The target is a helix-turn-helix protein from Chitinophaga, a fold best known for binding DNA, though the sequence here may be one domain of something larger. The binder is an antibody Fv, and residues are numbered sequentially along each chain.

Target sequence: MSNYMEELYIFAFNVTAAQNARGFSEMDLAAIMGVEVSYLNKILNARRQPGFRMIHRIAEALDMPAGELLSTIPPPEELQKFKESLIELHRKNLERKKQQAASKPRNSKTTRKNSTAAK

Starting heavy and light chains: VH: QVQLQQSGAEVMKPGASVKISCKGTGYTSINMYIEWVKQRPGHGLERIGEIYPVIGKTNYNEKFRGKATFTADKSSKTAYMQLSSLTSEDSAVYYCARSSIYYPYQRYWGQGTSVTVSS VL: DVLMTQTPLSLPVSLGDQASISCRSSQSINPSLGYNTLEWYLQKPGQSPKLLIYKFSNRASGVPDRFSGSGSGTDFTLKISRVEAEDLGVYYCFQRRGMINTFGGGTKLEIK

In silico complex, binder last:
Amino acid sequence: MSNYMEELYIFAFNVTAAQNARGFSEMDLAAIMGVEVSYLNKILNARRQPGFRMIHRIAEALDMPAGELLSTIPPPEELQKFKESLIELHRKNLERKKQQAASKPRNSKTTRKNSTAAK
Amino acid sequence: QVQLQQSGAEVMKPGASVKISCKGTGYTSINMYIEWVKQRPGHGLERIGEIYPVIGKTNYNEKFRGKATFTADKSSKTAYMQLSSLTSEDSAVYYCARSSIYYPYQRYWGQGTSVTVSS
Amino acid sequence: DVLMTQTPLSLPVSLGDQASISCRSSQSINPSLGYNTLEWYLQKPGQSPKLLIYKFSNRASGVPDRFSGSGSGTDFTLKISRVEAEDLGVYYCFQRRGMINTFGGGTKLEIK
Repeated sequence: MSNYMEELYIFAFNVTAAQNARGFSEMDLAAIMGVEVSYLNKILNARRQPGFRMIHRIAEALDMPAGELLSTIPPPEELQKFKESLIELHRKNLERKKQQAASKPRNSKTTRKNSTAAK
Repeated sequence: QVQLQQSGAEVMKPGASVKISCKGTGYTSINMYIEWVKQRPGHGLERIGEIYPVIGKTNYNEKFRGKATFTADKSSKTAYMQLSSLTSEDSAVYYCARSSIYYPYQRYWGQGTSVTVSS
Repeated sequence: DVLMTQTPLSLPVSLGDQASISCRSSQSINPSLGYNTLEWYLQKPGQSPKLLIYKFSNRASGVPDRFSGSGSGTDFTLKISRVEAEDLGVYYCFQRRGMINTFGGGTKLEIK
């Protein structure tokens, strides 16, 4: 059984660690990569799985091998804290969207679908 | 074969400013940073700070904040350090180095630029 | 800021002796993150520093196996098993903890 979520958390942790070691904000890294900061943010929060091309662009922007980002095993306590912080962030985002949906007035012209972000 | 060529020796008067260049050749990667290091005669190596040329981000050792200013020209692969309000304590050899956090063996040093401040 | 204390300041040796140089950091350097590093450099007169050891214990390309780096946490050591004439000069440790990068004060390896 594939455990791709664990690998995704490891990748996000390793990219975040490498970014911080260089003193880059997410905005700095996104600028170097030539991508939207919101797109990079989703990858670093483990909300979006990066494709091979994106993994390569991240590694190039950080001046390191992509293999290091994929395979370096973080200290277990730090990885667990990181995972917990991302899970909590996702929970807060879902709660905020739920509050936004509850406060919007009904409008027969809106084609807005009620959407809940996937976990 | 990566090479960093620094500008020549400078003899300066107190109170003046000097600008040292560091030109890189033999590489195509734009995702690196240039460190600047000071060495006074009879003293050890002292980090001044760094610049990431792609985005112009700079980080200074607090001791050198206001003394040193980093700039870079991406198209010519040249980094610059300006030293202002020169005093005799600024008399030193100044090195640039191309640095990588994950590939320390890829750190390439310039040959050094001697700055002498005399009245 | 991280302070790097290097001892001794001067280390007189005879050729063929074993030499040991100590570097202590004021804060722990965690090797498990991949972006923290402890390096050793040799600088000969009139030359740029030359990398000997990176990531705590790895020898740089072309560095003889008589050089070894060791240590963890706050205490690090460079050992030279048999000093040769080409080994003379000033040795520096260098630590990187993210954006906090610091050289040690240097150790001059010189003939007795």

The site is a shallow, mixed surface. Target helices supply F13, N14, A17, A18, A21 and R22, then D28, A31 and I32, then E60, A61 and E68. Loops add G23 and F24, D63 to P65, and T72 to P75. So small alanines and greasy patches sit among acidic residues, with R22 as the main basic one. In the starting model the heavy chain covers F24, D28, I32 and the D63 region, while the light chain covers A17, A21 to G23 and P75. All of these structures are modelled, and each verdict on binding is a prediction drawn from the modelled interface, not a measurement.

The first variant carries four mutations: heavy V54L, I55T and R98T, and light M99L. In the baseline, heavy V54 rests on target I32, heavy I55 touches D28 and I32, heavy R98 only grazes D63, and light M99 covers R22 and G23. If this set is tested, it should come out well behind the baseline, which stays as it is. The model offers no trustworthy placement for the variant, so there are no new contacts to read. One plausible contributor is I55T, which trades a greasy side chain facing I32 for a smaller, more polar one.

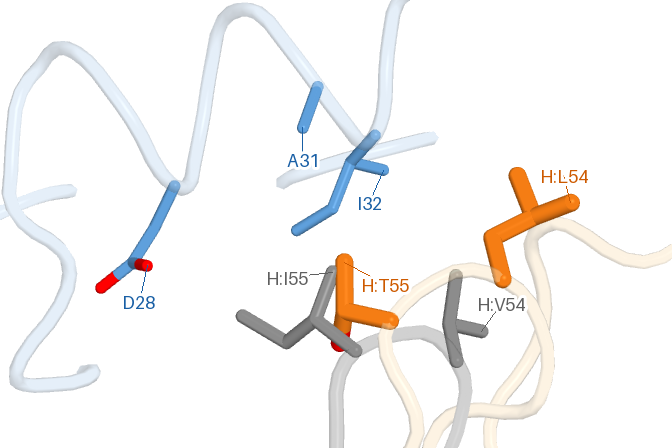
Heavy V54L and I55T near target D28, A31 and I32, with the old side chains in gray, the new ones in orange and the target's residues in blue. Each close-up shows one of several predicted models, with close polar atoms joined by dashes; some don't hold up in repeat predictions, and the text doesn't count them.

The next variant combines heavy N31H, M32Y, I55S and S100N. Heavy N31 sits against target A61 and I55 against D28 and I32, while M32 and S100 have only slight contact with D63. Upon these four mutations, the complex with the target is predicted to form far less readily, so the baseline is kept. Again the modelled pose is too uncertain to give contacts. Serine at 55 is small and polar, which probably suits I32 poorly, but the other three changes cannot be cleared.

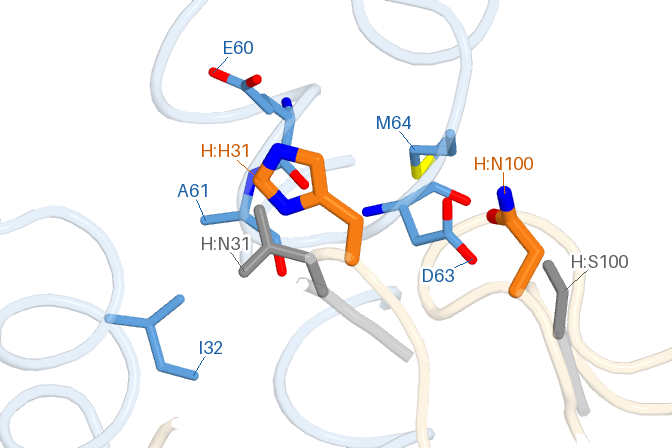
Heavy N31H and S100N laid onto the earlier design's pose, near target I32, E60, A61, D63 and M64.

Now three aromatic positions change along with heavy 55: heavy I55Y, Y102W and Y103L, and light Y35V. Before mutation, heavy Y102 spans target A18, R22 and M64, heavy Y103 covers D63 and M64, light Y35 lies on A17 and A21, and heavy I55 holds D28 and I32. The combination leaves the binder much weaker by prediction, and the baseline does not move. No dependable contacts come out of the model. The set alters side-chain size at four contact points at once, which may be more than the interface absorbs; no single mutation can be blamed.

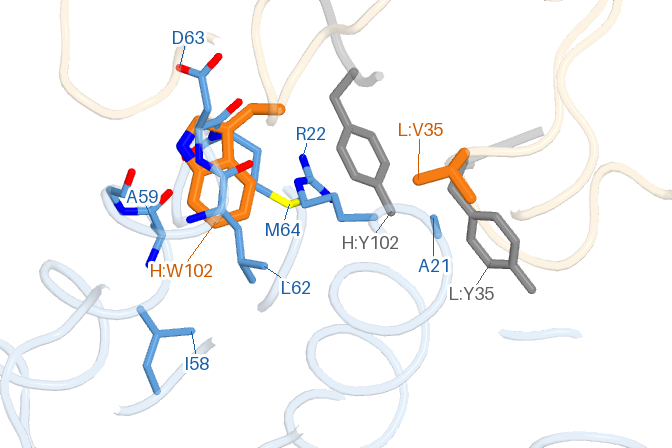
Heavy Y102W and light Y35V laid onto the earlier design's pose, near target residues including A21, R22, D63 and M64.

A smaller variant pairs heavy N31R with heavy I55F. As before, N31 touches target A61, and I55 touches D28 and I32. If the pair is tested, it should come out behind the baseline, which is retained. The new side chains have no reliable modelled position. Arginine might be expected to like nearby E60 and D63, yet any such attraction does not rescue the pair; both replacements are bulkier than the originals, and crowding is a possible reason.

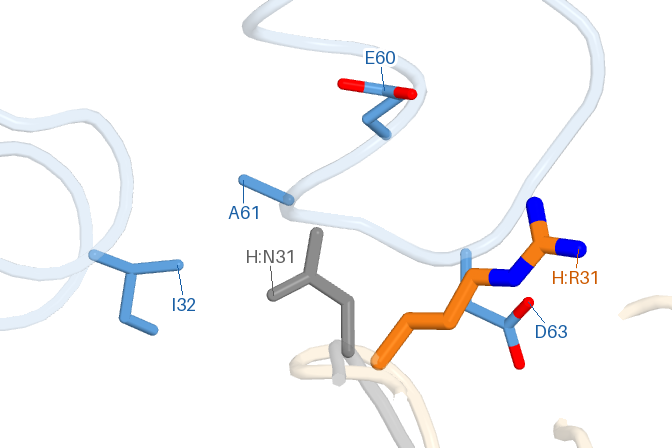
Heavy N31R near target I32, E60, A61 and D63.

Heavy I55R is tried alone, so its effect can be read directly. The isoleucine it replaces lies between target D28 and I32. Upon I55R, the complex is predicted to form far less readily, and the baseline stands. The model cannot settle where the variant sits. Arginine's charge could in principle suit D28, but it is long and charged where isoleucine is compact and greasy, and that likely costs the contact with I32.

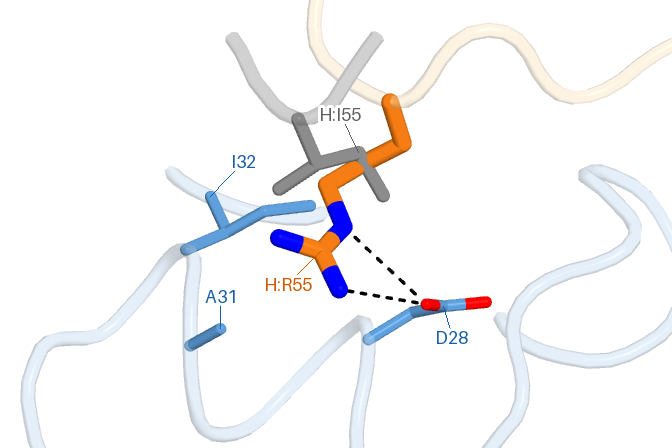
Heavy I55R near target D28, A31 and I32.

The following variant joins heavy K57Y to light M99Y. Heavy K57 forms a salt bridge with target D28, and light M99 covers R22 and G23. The pair leaves the binder weaker by prediction, so neither mutation is carried forward. With no confident modelled placement, the new contacts remain unknown. Tyrosine has no positive charge to offer D28, so losing the salt bridge is a reasonable suspect, though M99Y may share the cost.

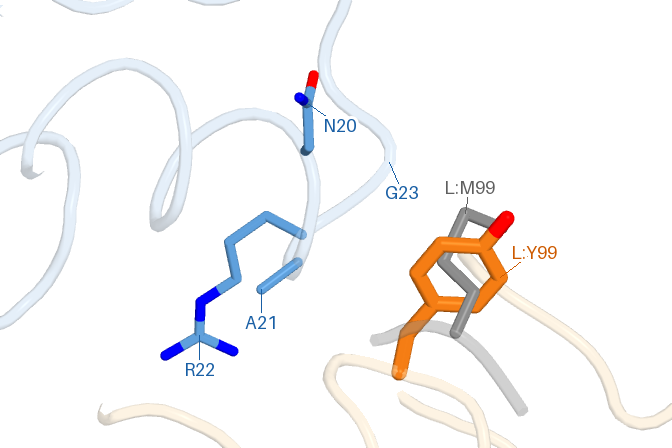
Light M99Y near target N20, A21, R22 and G23.

Light S32Y is another single mutation. The serine is small and only brushes target I73 and P75. If S32Y is tested, it should come out far ahead of the baseline, and it becomes the new baseline. Y32 now lies against F13, A17, T72, P74 and P75 and hydrogen-bonds to N14, while neighboring light L33 picks up N14, M64 and E68. The likely reason is that a large aromatic side chain with a polar hydroxyl can use both the greasy and the polar parts of this patch.

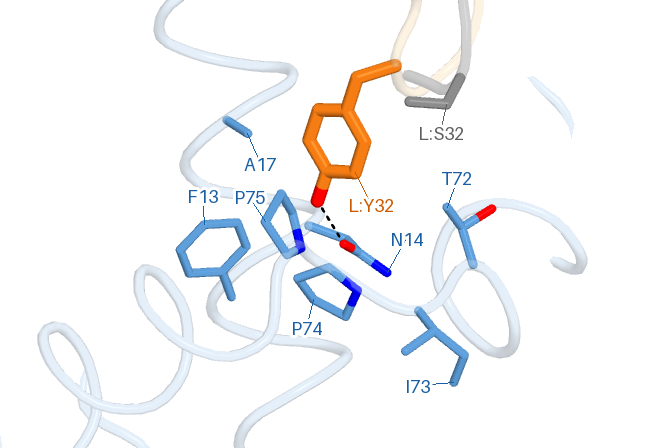
Light S32Y, with the old binder laid onto the new pose, near target F13, N14, A17 and T72 to P75.

From this baseline, heavy N31D is combined with light Y35W. Heavy N31 now hydrogen-bonds through its side chain to the backbone of target E60, and light Y35 rests on A21. Upon the two mutations, the complex is predicted to form less readily, and the baseline is unchanged. W35 reaches A18, A21 and R22, but D31 keeps no lasting contact, and heavy Y103 lets go of D63. A negative charge beside acidic E60 is a plausible problem, although the tryptophan is not ruled out.

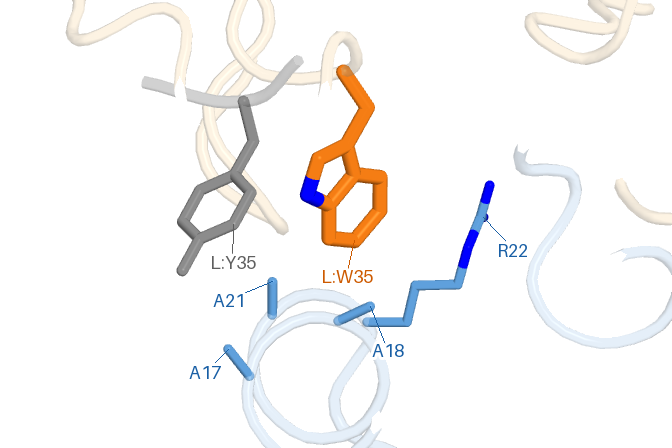
Light Y35W near target A17, A18, A21 and R22.

Heavy S100A and Y103Q both act near target D63. S100 hydrogen-bonds to D63, and Y103 covers D63, M64 and P65. Together they leave the binder weaker by prediction, so the baseline holds. A100 and Q103 each make only marginal contact with D63, and light M99 also loses its backbone hydrogen bond with A21. Alanine cannot replace serine's side-chain hydrogen bond and glutamine lacks tyrosine's aromatic face, so either loss could contribute.

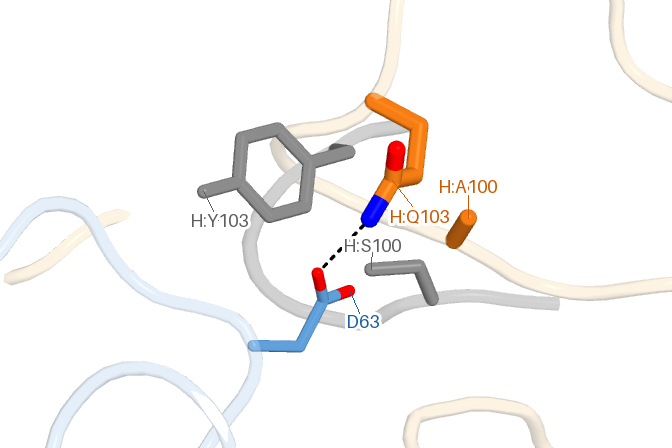
Heavy S100A and Y103Q, with the old binder laid onto the new pose, near target D63.

Heavy S29G changes a residue with no lasting target contact. If it is tested, it should come out about level with the baseline, and it is not adopted. G29 makes no lasting contact either, while heavy K57 gains F24. A position away from the interface probably has little to lose when its side chain goes.

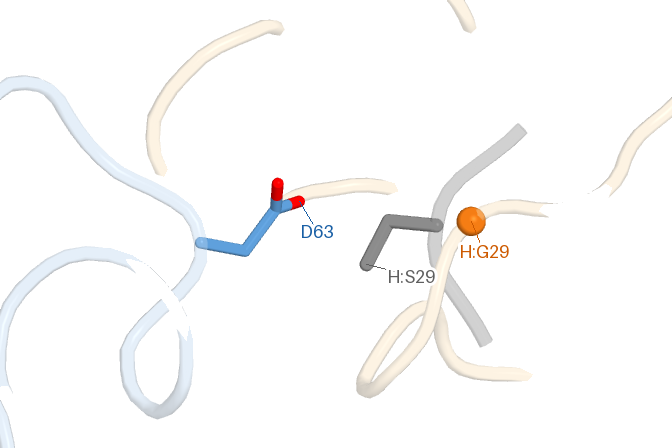
Heavy S29G, with target D63 shown.

Light Y35M and M99N change two neighbors on the helix side. Y35 lies on target A21; M99 shares a backbone hydrogen bond with A21 and covers R22 and G23. Upon both mutations, the complex is predicted to form about as readily, so the baseline stays. M35 spreads over A17, A18 and A21, whereas N99 keeps the backbone bond but loses its side-chain contacts. The gain at 35 may offset the loss at 99, since a flexible greasy side chain suits alanines.

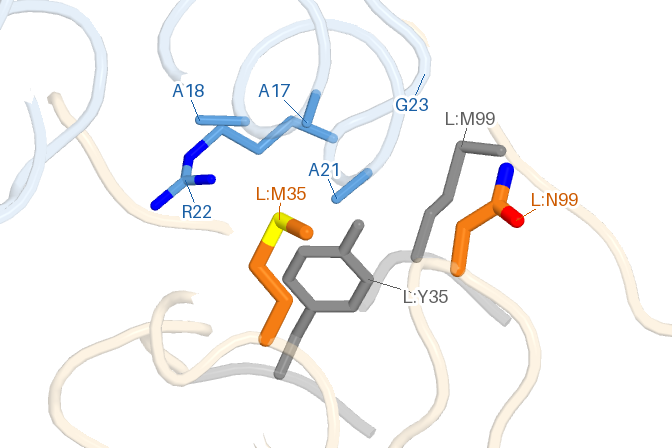
Light Y35M and M99N near target A17, A18, A21, R22 and G23.

Light L33D is paired with light M99V. L33 touches target N14, M64, E68 and T72, and M99 has the contacts just described. The pair leaves the binder about equally good by prediction, and the baseline remains. D33 holds no lasting contact, V99 keeps only R22, and light Y32 loses F13 and its bond to N14; heavy I55 gains A31 but gives up F24. On contacts alone a drop would seem likely, so they do not explain this result.

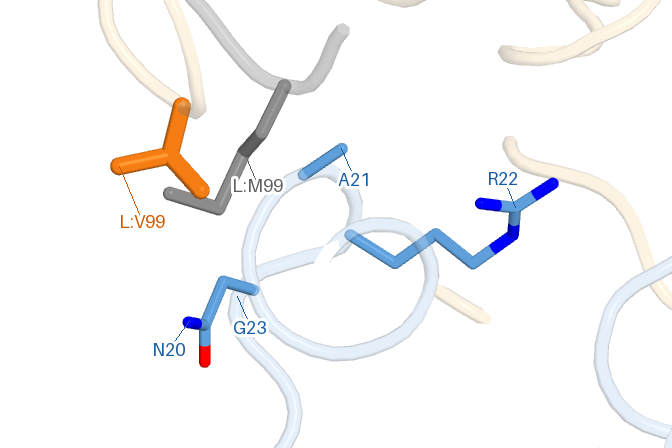
Light M99V near target N20, A21, R22 and G23.

Heavy Y52H and V54L alter neighboring positions in the second heavy loop. Y52 lies on target F24, and V54 on I32. If the two are tested, they should come out ahead of the baseline, and both are carried forward. H52 still meets F24 and L54 still meets I32, while heavy N31 gains a side-chain hydrogen bond to the backbone of A61 and heavy Y33 gains F24. Leucine's slightly larger greasy side chain may fill the space by I32 better, but the two effects are not separated.

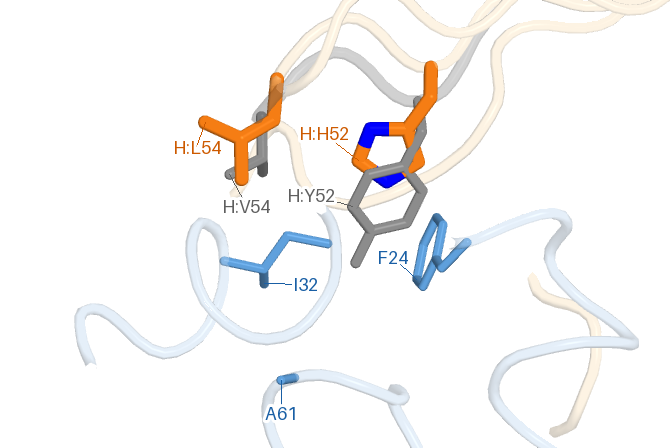
Heavy Y52H and V54L near target F24, I32 and A61.

Heavy N31Q is next combined with light Y32F. N31 hydrogen-bonds to the backbone of target A61; Y32 has its broad contact with F13, A17, T72, P74 and P75, plus the hydrogen bond to N14. Upon these mutations, the complex is predicted to form less readily, so neither is kept. F32 preserves all the packing but not the bond to N14, and Q31 has only fleeting contact with I32, E60 and A61. Lost hydrogen bonding at one or both positions is the likeliest cause.

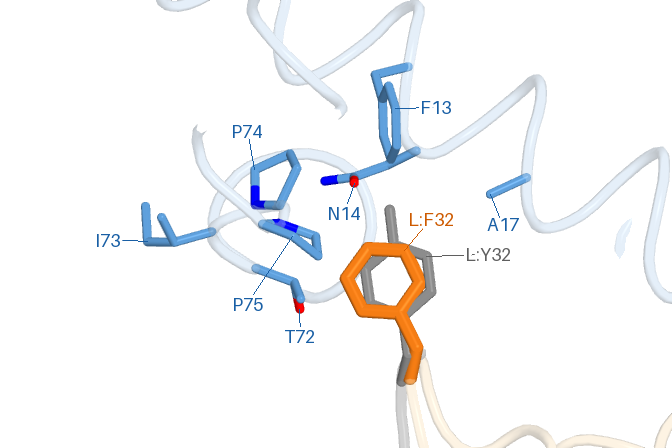
Light Y32F near target F13, N14, A17 and T72 to P75.

Heavy I101W and light Y35L come together. I101 touches target R22, and Y35 touches A21. They leave the binder about equally good by prediction, and the baseline is retained. W101 covers A21 and R22, L35 covers A17, A18 and A21, and heavy K57 gains a hydrogen bond to the backbone of G23, but heavy Y33 loses R22. Added greasy contact may be balanced by that loss.

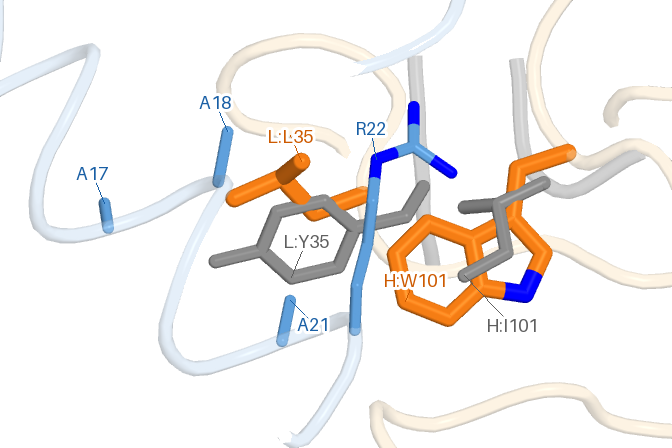
Heavy I101W and light Y35L near target A17, A18, A21 and R22.

Four mutations follow: heavy M32H, Y33F and I101Y, and light M99V. M32 has only a light touch on target D63, Y33 covers R22 and F24 and hydrogen-bonds to the backbone of R22, I101 touches R22, and M99 pairs with the backbone of A21 while covering R22 and G23. If the set is tested, it should come out ahead of the baseline, and all four are adopted. F33 keeps its packing but loses its hydrogen bond, Y101 adds A21, V99 keeps the backbone bond and R22, and H32 has no lasting contact. Heavy K57 gains F24 and the backbone of G23. An aromatic ring at 101 plausibly suits the A21 and R22 surface, but the credit belongs to the set.

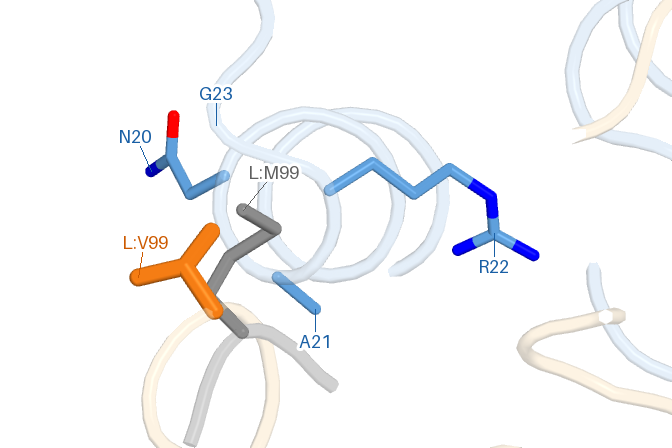
Light M99V near target N20, A21, R22 and G23.

Heavy F33W, I55L and Y102L join light G98F. F33 lies on target R22 and F24, I55 on F24, D28 and I32, and Y102 on M64, P65 and E68 with a hydrogen bond to E68; G98 merely skims A21. Upon the four mutations, the complex is predicted to form less readily, and the baseline is kept. W33 bonds to the backbone of R22 but loses its packing, L55 keeps the same neighbors, F98 covers A21 and R22, and L102 gains D63 but loses E68. Leucine cannot hydrogen-bond to E68 through its side chain, which may explain part of the drop.

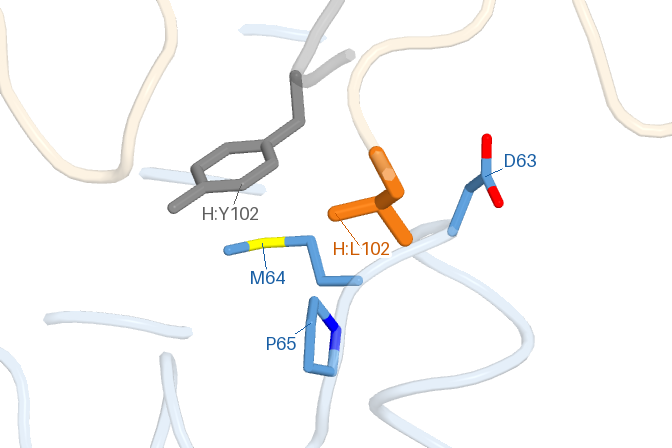
Heavy Y102L, with the old binder laid onto the new pose, near target D63, M64 and P65.

The best design overall is therefore the baseline with light S32Y and M99V and heavy M32H, Y33F, Y52H, V54L and I101Y. It is predicted to bind far better than the start, with a confidently modelled interface.

Final heavy and light chains: VH: QVQLQQSGAEVMKPGASVKISCKGTGYTSINHFIEWVKQRPGHGLERIGEIHPLIGKTNYNEKFRGKATFTADKSSKTAYMQLSSLTSEDSAVYYCARSSYYYPYQRYWGQGTSVTVSS VL: DVLMTQTPLSLPVSLGDQASISCRSSQSINPYLGYNTLEWYLQKPGQSPKLLIYKFSNRASGVPDRFSGSGSGTDFTLKISRVEAEDLGVYYCFQRRGVINTFGGGTKLEIK

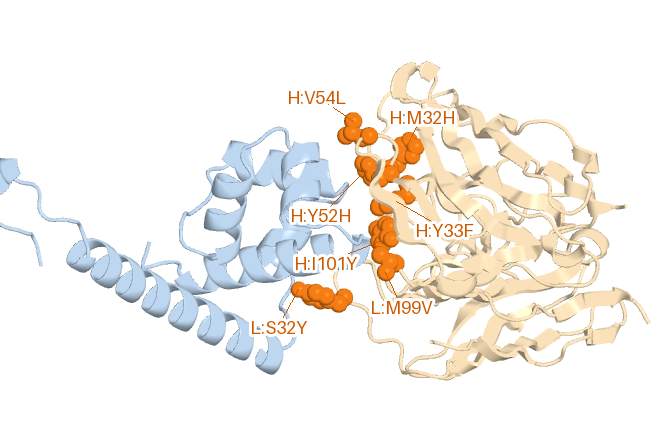
The whole final complex, with the target in pale blue, the binder in pale orange and the side chains that differ from the start as orange spheres.

For this target, the predictions most clearly favor a tyrosine at light 32, large enough to cover F13, A17 and the T72 to P75 loop and polar enough to reach N14. They also favor a compact greasy residue at heavy 55 against I32: arginine fails there alone, and threonine, serine, tyrosine and phenylalanine appear only in losing sets. Leucine at 55 also sits in a losing set, but keeps the contacts, so its own effect is open. Leucine at heavy 54 looks suitable beside I32, though it loses in one set and wins in another.

Heavy N31 is worth keeping for its side-chain bonds to the backbone of E60 and A61; histidine, arginine, aspartate and glutamine all sit in losing sets, never alone. Keep lysine at heavy 57 for D28, serine at heavy 100 for D63, and tyrosines at heavy 102 and 103 for the M64 and P65 surface, with the same caution about combined mutations. Heavy 101 accepts large aromatics over A21 and R22. Light 35 seems to tolerate methionine or leucine over the alanines, and light 99 tolerates valine or asparagine, while larger tyrosine there is suspect. What to avoid, above all, is putting charge into the greasy contact at I32, adding negative charge beside E60, or giving up polar bonds for packing alone.